User: The target is the ricin B-type lectin domain of calcium up-regulated protein E from Dictyostelium discoideum.

Target sequence: KPKYSFAAKSLFKGSNNITPYYLSTSNTFQCVASESIQTWLLSDDGHIFTSSGNFVLDVSSGGYFVELVQLNSNSKTQIWTIDTTNNKIQNQGNGKYLDIDNLNIYVAPLNGNATQQWTTF

Starting minibinder: MNLEKKFLKAGLSKESAEKYGKILAEFLEETGNNPEVTLSEFVKFVKKEVPDEEVDKDIKGIMHAFLAAKKELKALKAQ

Predicted structure:
């Protein structure tokens, strides 16, 4: 499986644009923006797995927050489109885009803000 | 605690802050002022009364106000 990391373009440690914050995990089932880089495993069908392969990125039942859960092949909120041309990460279940507010990871409608810009590498 | 004020400080209009303040009060009452309530649970509760388009517009203010209220609730329970 291809391995990727995602850097938030809107939030850097200090003012120099050298050390970004990354999409990472804070605990067993939560995501956070962190200086600690994490590798994610992308499946052909759009699932984003933790490096262990045990959990996938999903949107919470409230529809705004990002969490790690067991794979559910019937769930469209576990399917993401990674657009490396426009630096967007879109949830296919609700059409919302990965976004950041301070260090919190959530999803929001497309809004043109830098907080929805993610460098995939 | 003054719940409406937390939504005002989060940048929401007076009208929205009054509405969300009442909803948060109802949520806390129904959950027994449990300091471990989550933002996702609260937003799900809000969506029972507020259209998704309005929540989309207000979500950052809702997040900020709820987290401030939760922090205050935890502090009060710890004393």
């Amino acid at each position: 499986k291809p391995k990727y990391s995602f850097a938030a373009k809107s939030l850097f440690k200090g003012s120099n644009n050298i050390t970004p914050y990354y999409l990472s995990t804070s605990n067993t089932f939560q995501c956070v923006a962190s200086e600690s880089i994490q590798t994610w495993l992308l499946s052909d069908d759009g699932h984003i797995f933790t490096s262990s392969g045990n959990f996938v990125l999903d949107v919470s039942s409230g529809g705004y927050f990002v969490e790690l859960v067991q794979l559910n092949s019937n769930s469209k909120t576990q399917i993401w489109t990674i657009d490396t041309t426009n630096n967007k990460i879109q949830n296919q279940g609700n059409g919302k885009y990965l976004d950041i507010d301070n260090l919190n990871i959530y999803v929001a409608p497309l809004n043109g803000n830098a907080t929805q810009q993610w460098t995939t590498f | 605690m003054n719940l409406e004020k937390k939504f005002l400080k989060a940048g929401l209009s007076k009208e929205s802050a009054e509405k969300y303040g009442k909803i948060l009060a109802e949520f806390l009452e129904e959950t027994g002022n449990n300091p471990e309530v989550t933002l996702s649970e609260f937003v799900k509760f809000v969506k029972k009364e507020v259209p998704d388009e309005e929540v989309d517009k207000d979500i950052k203010g809702i997040m900020h106000a709820f987290l401030a209220a939760k922090k205050e609730l935890k502090a009060l329970k710890a004393q």

Expert: Every structure and every effect on binding described here is a computational prediction, not a measurement.

User: What do Ser40→Met and Val55→Ile in the binder do together?

Expert: The pair is predicted to be beneficial and becomes the baseline. In helix 3, Met40 trades a hydrogen bond to target Ser60 for packing against target Gln30, Ser60 and Phe65. In helix 4, Ile55 rests on target Tyr64 as valine did, with an extra carbon. Nearby contacts shift too, and this comparison cannot divide the credit.

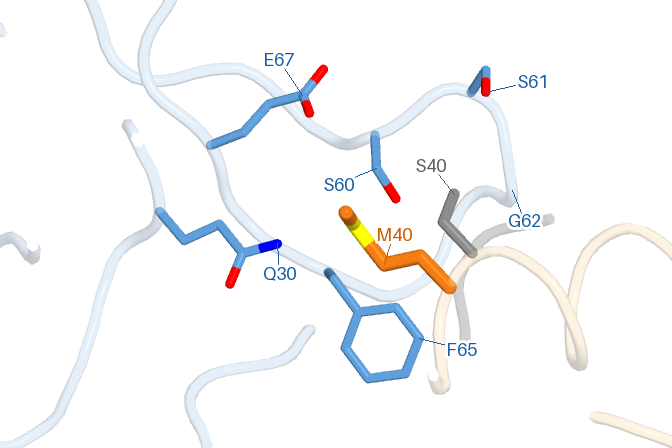
Ser40→Met near target Gln30, Ser60 and Phe65, with the old side chain gray, the new one orange and target residues blue. Only one of the repeated predictions is pictured each time, with dashes for its possible hydrogen bonds; the text counts only contacts that most of the models share.

User: What about Asp52→Glu?

Expert: This variant ranks higher, so Glu52 is kept. Its backbone still hydrogen-bonds to target Tyr64, and its side chain gains a salt bridge to target Lys96, probably because glutamate reaches farther.

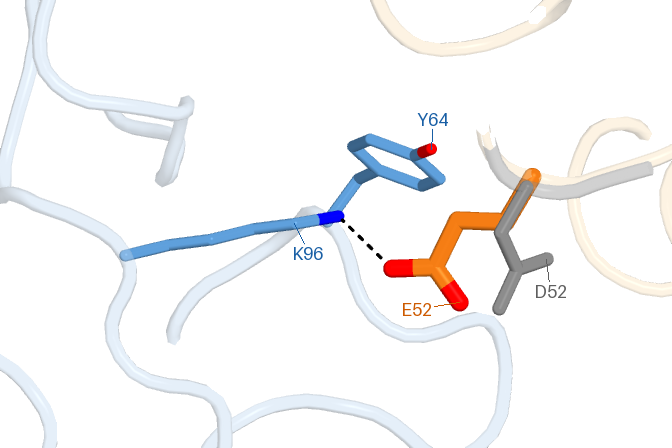
Asp52→Glu with target Tyr64 and Lys96.

User: And Ile55→Phe with Lys60→Leu?

Expert: It is predicted to bind far worse, and the baseline stays. Ile55 lay against target Tyr64, while Lys60 only grazed target Asp101 and Tyr106. The variant cannot be placed reliably on the target, and either replacement could be responsible.

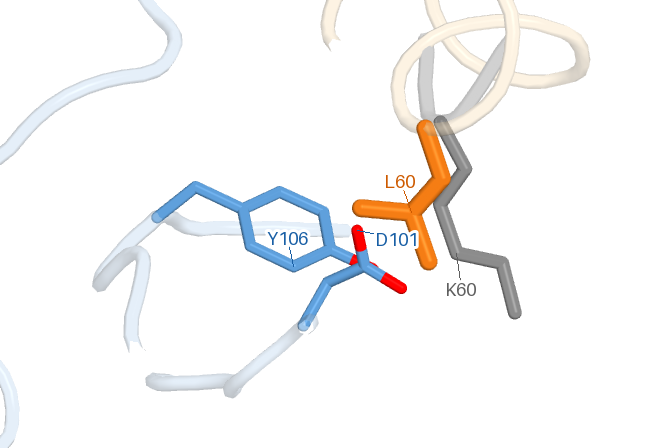
Lys60→Leu overlaid on the earlier pose, beside target Asp101 and Tyr106.

User: How does Leu39→Phe fare?

Expert: It is expected to hurt badly. Leu39, in helix 3, sits against target Phe65, and with phenylalanine no dependable binding mode emerges. A rigid ring may not fit the space that leucine fills.

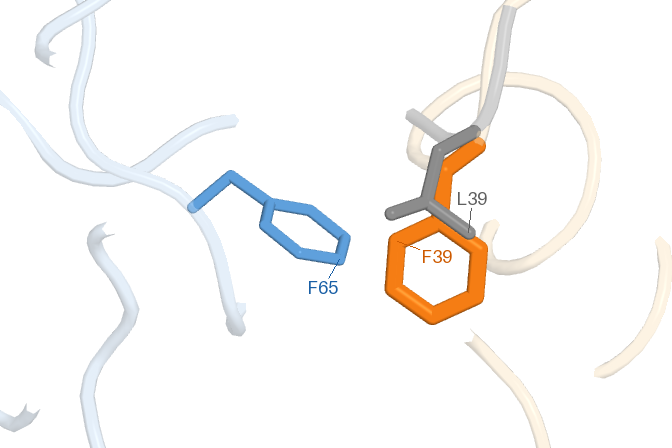
Leu39→Phe superimposed on the earlier pose, next to target Phe65.

User: What happens with Val43→Ile?

Expert: The variant ranks far lower. Isoleucine touches target Tyr64 and Phe65 just as valine did, but binder Met40 loses contact with target Gln30, and binder Asp56 loses its backbone hydrogen bond to Tyr64. The extra carbon may nudge the helices out of position.

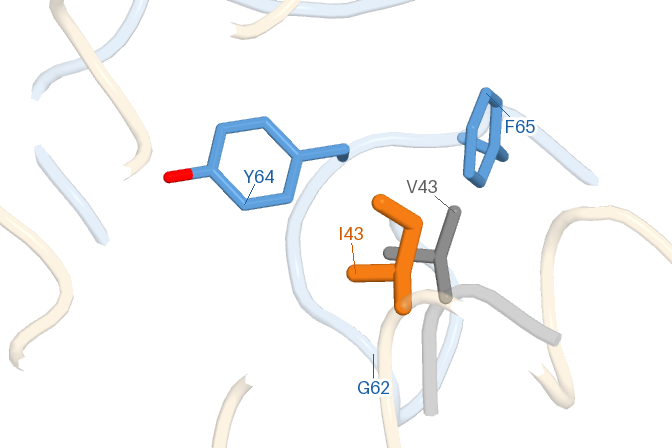
Val43→Ile with target Gly62, Tyr64 and Phe65.

User: And Ile55→Val, restoring the starting residue?

Expert: A much weaker binder is expected. Isoleucine packed against target Tyr64, and with valine the placement becomes uncertain. This suggests the extra carbon matters in the current baseline, although valine did reach Tyr64 in the starting design, so the contacts leave the size of the drop unexplained.

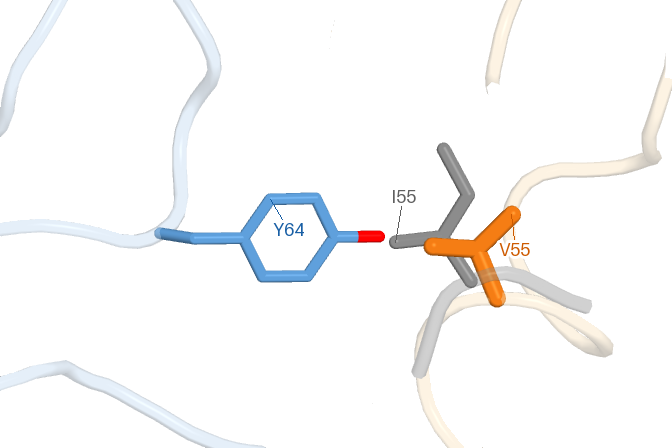
Ile55→Val beside target Tyr64.

User: What does Ile55→Trp do?

Expert: It is predicted to be strongly deleterious, with no trustworthy model of the complex. The indole may be too bulky for isoleucine's place against target Tyr64. Since smaller valine also ranks lower, the position seems to need a particular size and shape.

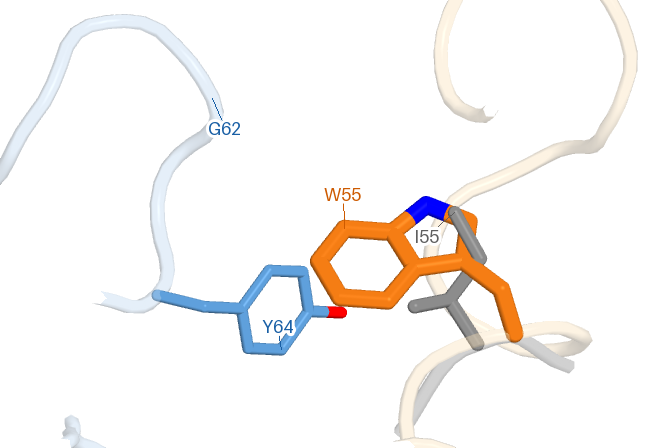
Ile55→Trp laid over the earlier pose, with target Gly62 and Tyr64.

User: How about Lys60→His?

Expert: Predicted binding is far worse, and the binder has no well-defined position. Lysine only brushed target Asp101 and Tyr106, so the contacts explain little. Losing a positive charge near that aspartate is one possibility.

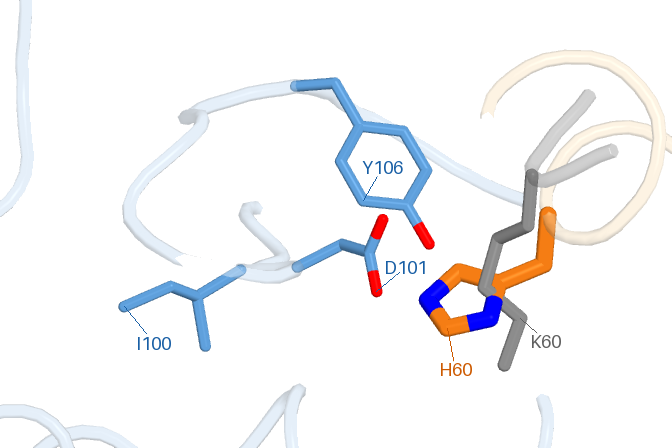
Lys60→His near target Ile100, Asp101 and Tyr106.

User: What comes of Asp56→Glu?

Expert: It ranks much lower. Asp56 hydrogen-bonds to target Tyr64 through both backbone and side chain, lies against Tyr64 and Pro109, and forms a salt bridge with target Lys96. Glutamate keeps the charge but gives no reliable arrangement, suggesting that this network depends on the shorter side chain.

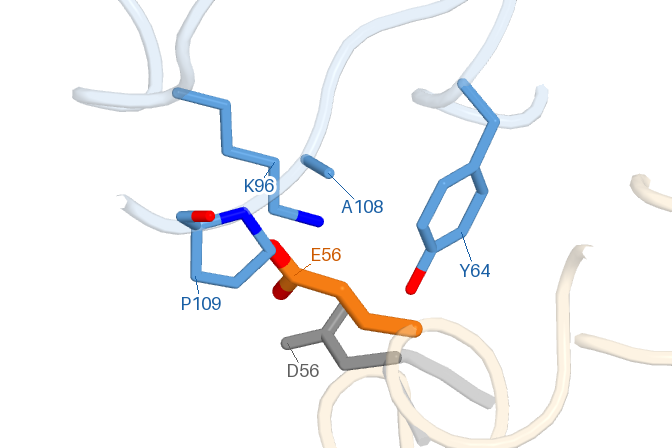
Asp56→Glu overlaid on the earlier pose, among target Tyr64, Lys96 and Pro109.

User: And Leu39→Trp together with His64→Asn?

Expert: The pair is expected to hurt greatly. Leu39 contacted target Phe65 and binder His64 hydrogen-bonded to target Asp101, but the new complex is too uncertain to read. Crowding by tryptophan would fit the Leu39→Phe result, though the two replacements are not separated here.

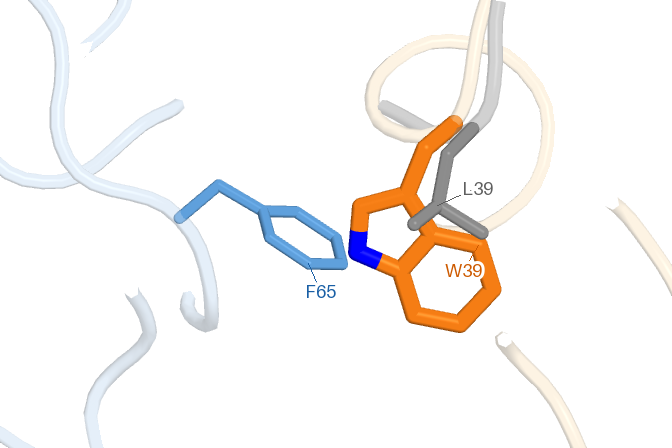
Leu39→Trp superimposed on the earlier pose, beside target Phe65.

User: What is the effect of Ile59→Ala?

Expert: This is expected to be a far weaker binder. Ile59, in helix 4, spans target Tyr64 and Tyr106. Alanine is probably too small to bridge those rings, and no convincing docked arrangement remains.

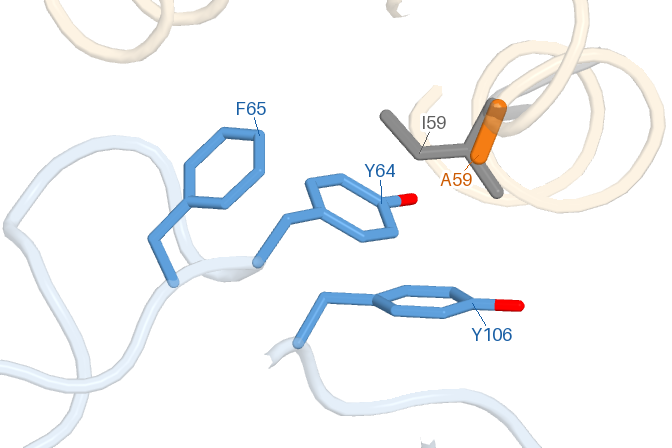
Ile59→Ala laid over the earlier pose, with target Tyr64, Phe65 and Tyr106.

User: How does Glu52→Leu compare?

Expert: It ranks far below the baseline, with its placement unresolved. Leucine cannot form glutamate's salt bridge to target Lys96, which supports the idea that this charge pair matters.

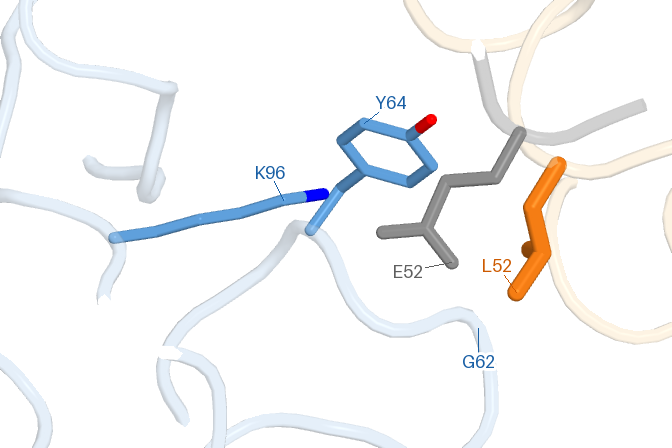
Glu52→Leu near target Gly62, Tyr64 and Lys96.

User: What about Met40→Asp?

Expert: It is predicted to bind far better, and Asp40 joins the baseline. Methionine offered only packing. Aspartate gives up target Gln30 but stays against Ser60 and Phe65, and it hydrogen-bonds to target Ser60, Ser61 and the Gly62 backbone. A compact carboxylate appears to suit this loop's hydroxyl and amide groups. Binder Lys60 also settles against target Tyr106.

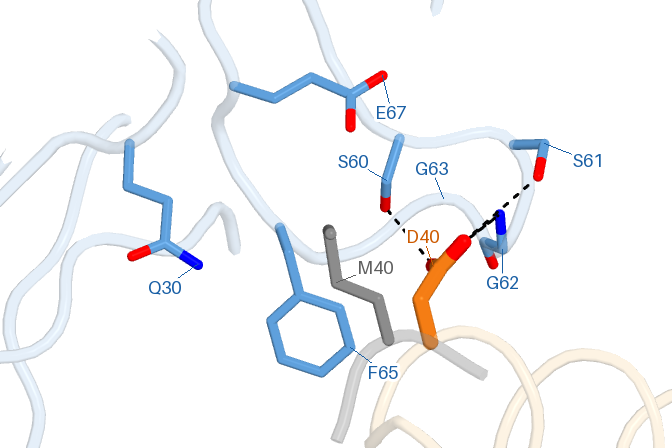
Met40→Asp with target Ser60, Ser61, Gly62 and Phe65.

User: And Leu39→Ile with Met63→Arg?

Expert: Together they are predicted to be highly deleterious, leaving no credible pose. Leu39 touched target Phe65, and Met63 lay across target Phe65, Asp101 and Tyr106. Altered branching at 39 or a charge among the rings at 63 could each disrupt that packing.

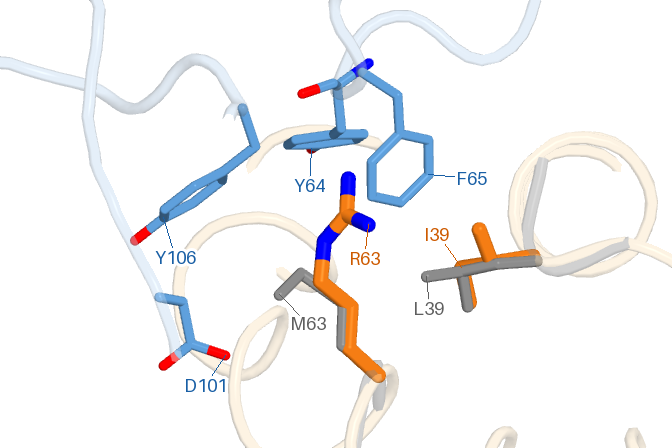
Met63→Arg and Leu39→Ile overlaid on the earlier pose, with target Phe65, Asp101 and Tyr106.

User: What do Lys47→Gln and His64→Asn do?

Expert: The combination is expected to help, and both are carried forward. Gln47 hydrogen-bonds to the backbone of target Gly62, as lysine does in the preceding baseline. Asn64 keeps histidine's hydrogen bonds to target Asp101 and Asn102 without its packing on Asp101, while binder Asp56 loses its backbone bond to target Tyr64. These contacts do not explain the gain. Asn64 is tolerated here, however, which casts more suspicion on Trp39 in their earlier pairing.

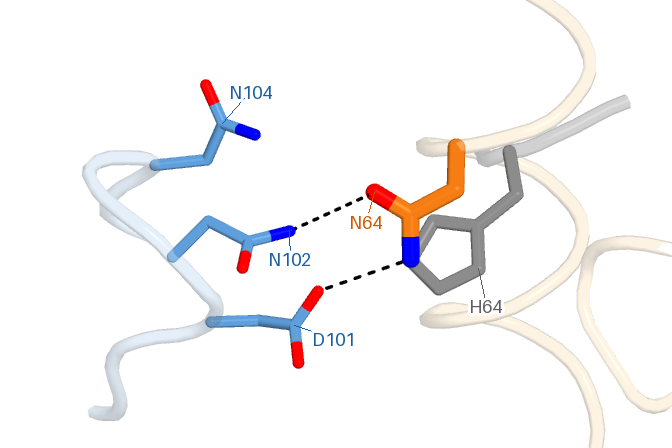
His64→Asn beside target Asp101, Asn102 and Asn104.

User: How about Asp56→Tyr with Leu67→Tyr?

Expert: This variant ranks lower and is set aside. Tyr56 packs broadly and hydrogen-bonds to the backbone of target Val107, while Tyr67 leans on target Asn104, which leucine scarcely reached. However, aspartate's hydrogen bond to target Tyr64 and salt bridge to Lys96 disappear, as does binder Ile59's contact with Tyr64. The added packing may not repay those losses, though neither replacement is assessed alone.

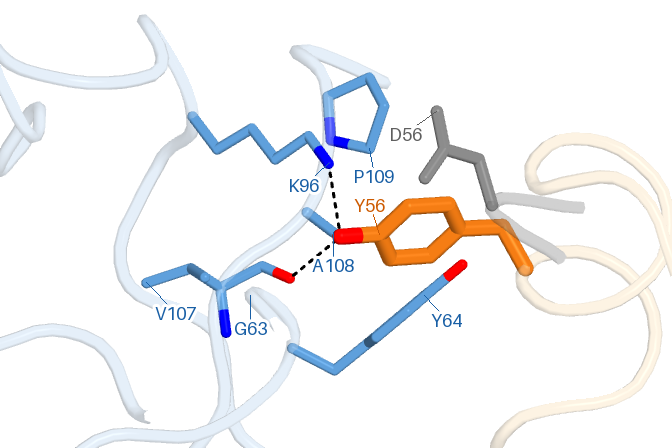
Asp56→Tyr among target Tyr64, Lys96, Val107 and Pro109.

User: And Lys44→Leu with Asp56→Met?

Expert: A weaker binder is expected, so the baseline holds. Leu44 still touches target Ser61 and Gly62 but lacks lysine's hydrogen bond to Ser61. Met56 still touches target Tyr64 and Pro109 but lacks aspartate's polar bonds. Binder Glu52 also loses its salt bridge, leaving target Lys96 without either acidic partner, a plausible cost that cannot be pinned on one replacement.

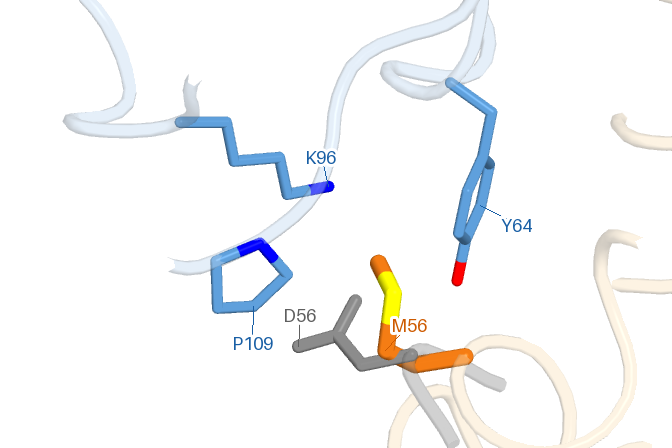
Asp56→Met with target Tyr64, Lys96 and Pro109.

User: Which design ranks highest overall?

Expert: The one carrying Ser40→Asp, Lys47→Gln, Asp52→Glu, Val55→Ile and His64→Asn. It is predicted to bind far better than the start, with a confidently modelled interface.

Its sequence: MNLEKKFLKAGLSKESAEKYGKILAEFLEETGNNPEVTLDEFVKFVQKEVPEEEIDKDIKGIMNAFLAAKKELKALKAQ

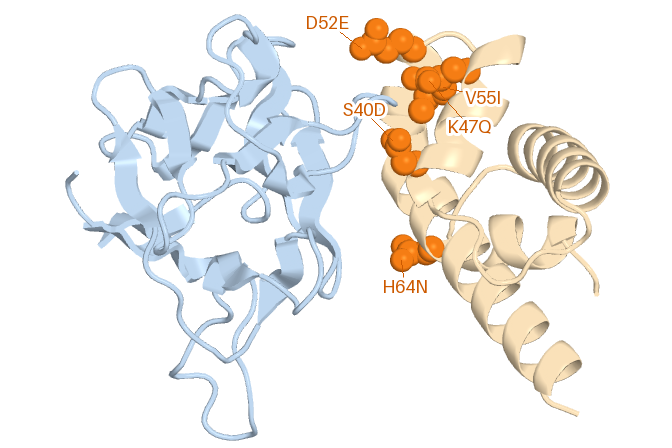
The whole final complex, with the target pale blue, the binder pale orange and side chains that differ from the start as orange spheres.

User: What does this target want from a binder?

Expert: The predictions favor closely fitted, nonaromatic hydrophobic side chains over target Tyr64, Phe65 and Tyr106, supplied by binder Leu39, Val43, Ile55, Ile59 and Met63. Around them they favor polar groups of suitable reach: binder Asp40 for the target's Ser60 to Gly62 loop, and binder Glu52 and Asp56 for target Lys96 and Tyr64. Binder Lys60 is best retained near target Asp101. Binder Lys44, Gln47 and Asn64 add hydrogen bonds, though their individual value is unresolved.

The predictions argue against aromatic rings at binder positions 39 and 55, a larger residue at 43, smaller ones at 55 and 59, and removing the acids at 52 and 56. Even one extra carbon can matter, since glutamate in place of aspartate is expected to help at 52 and to hurt badly at 56.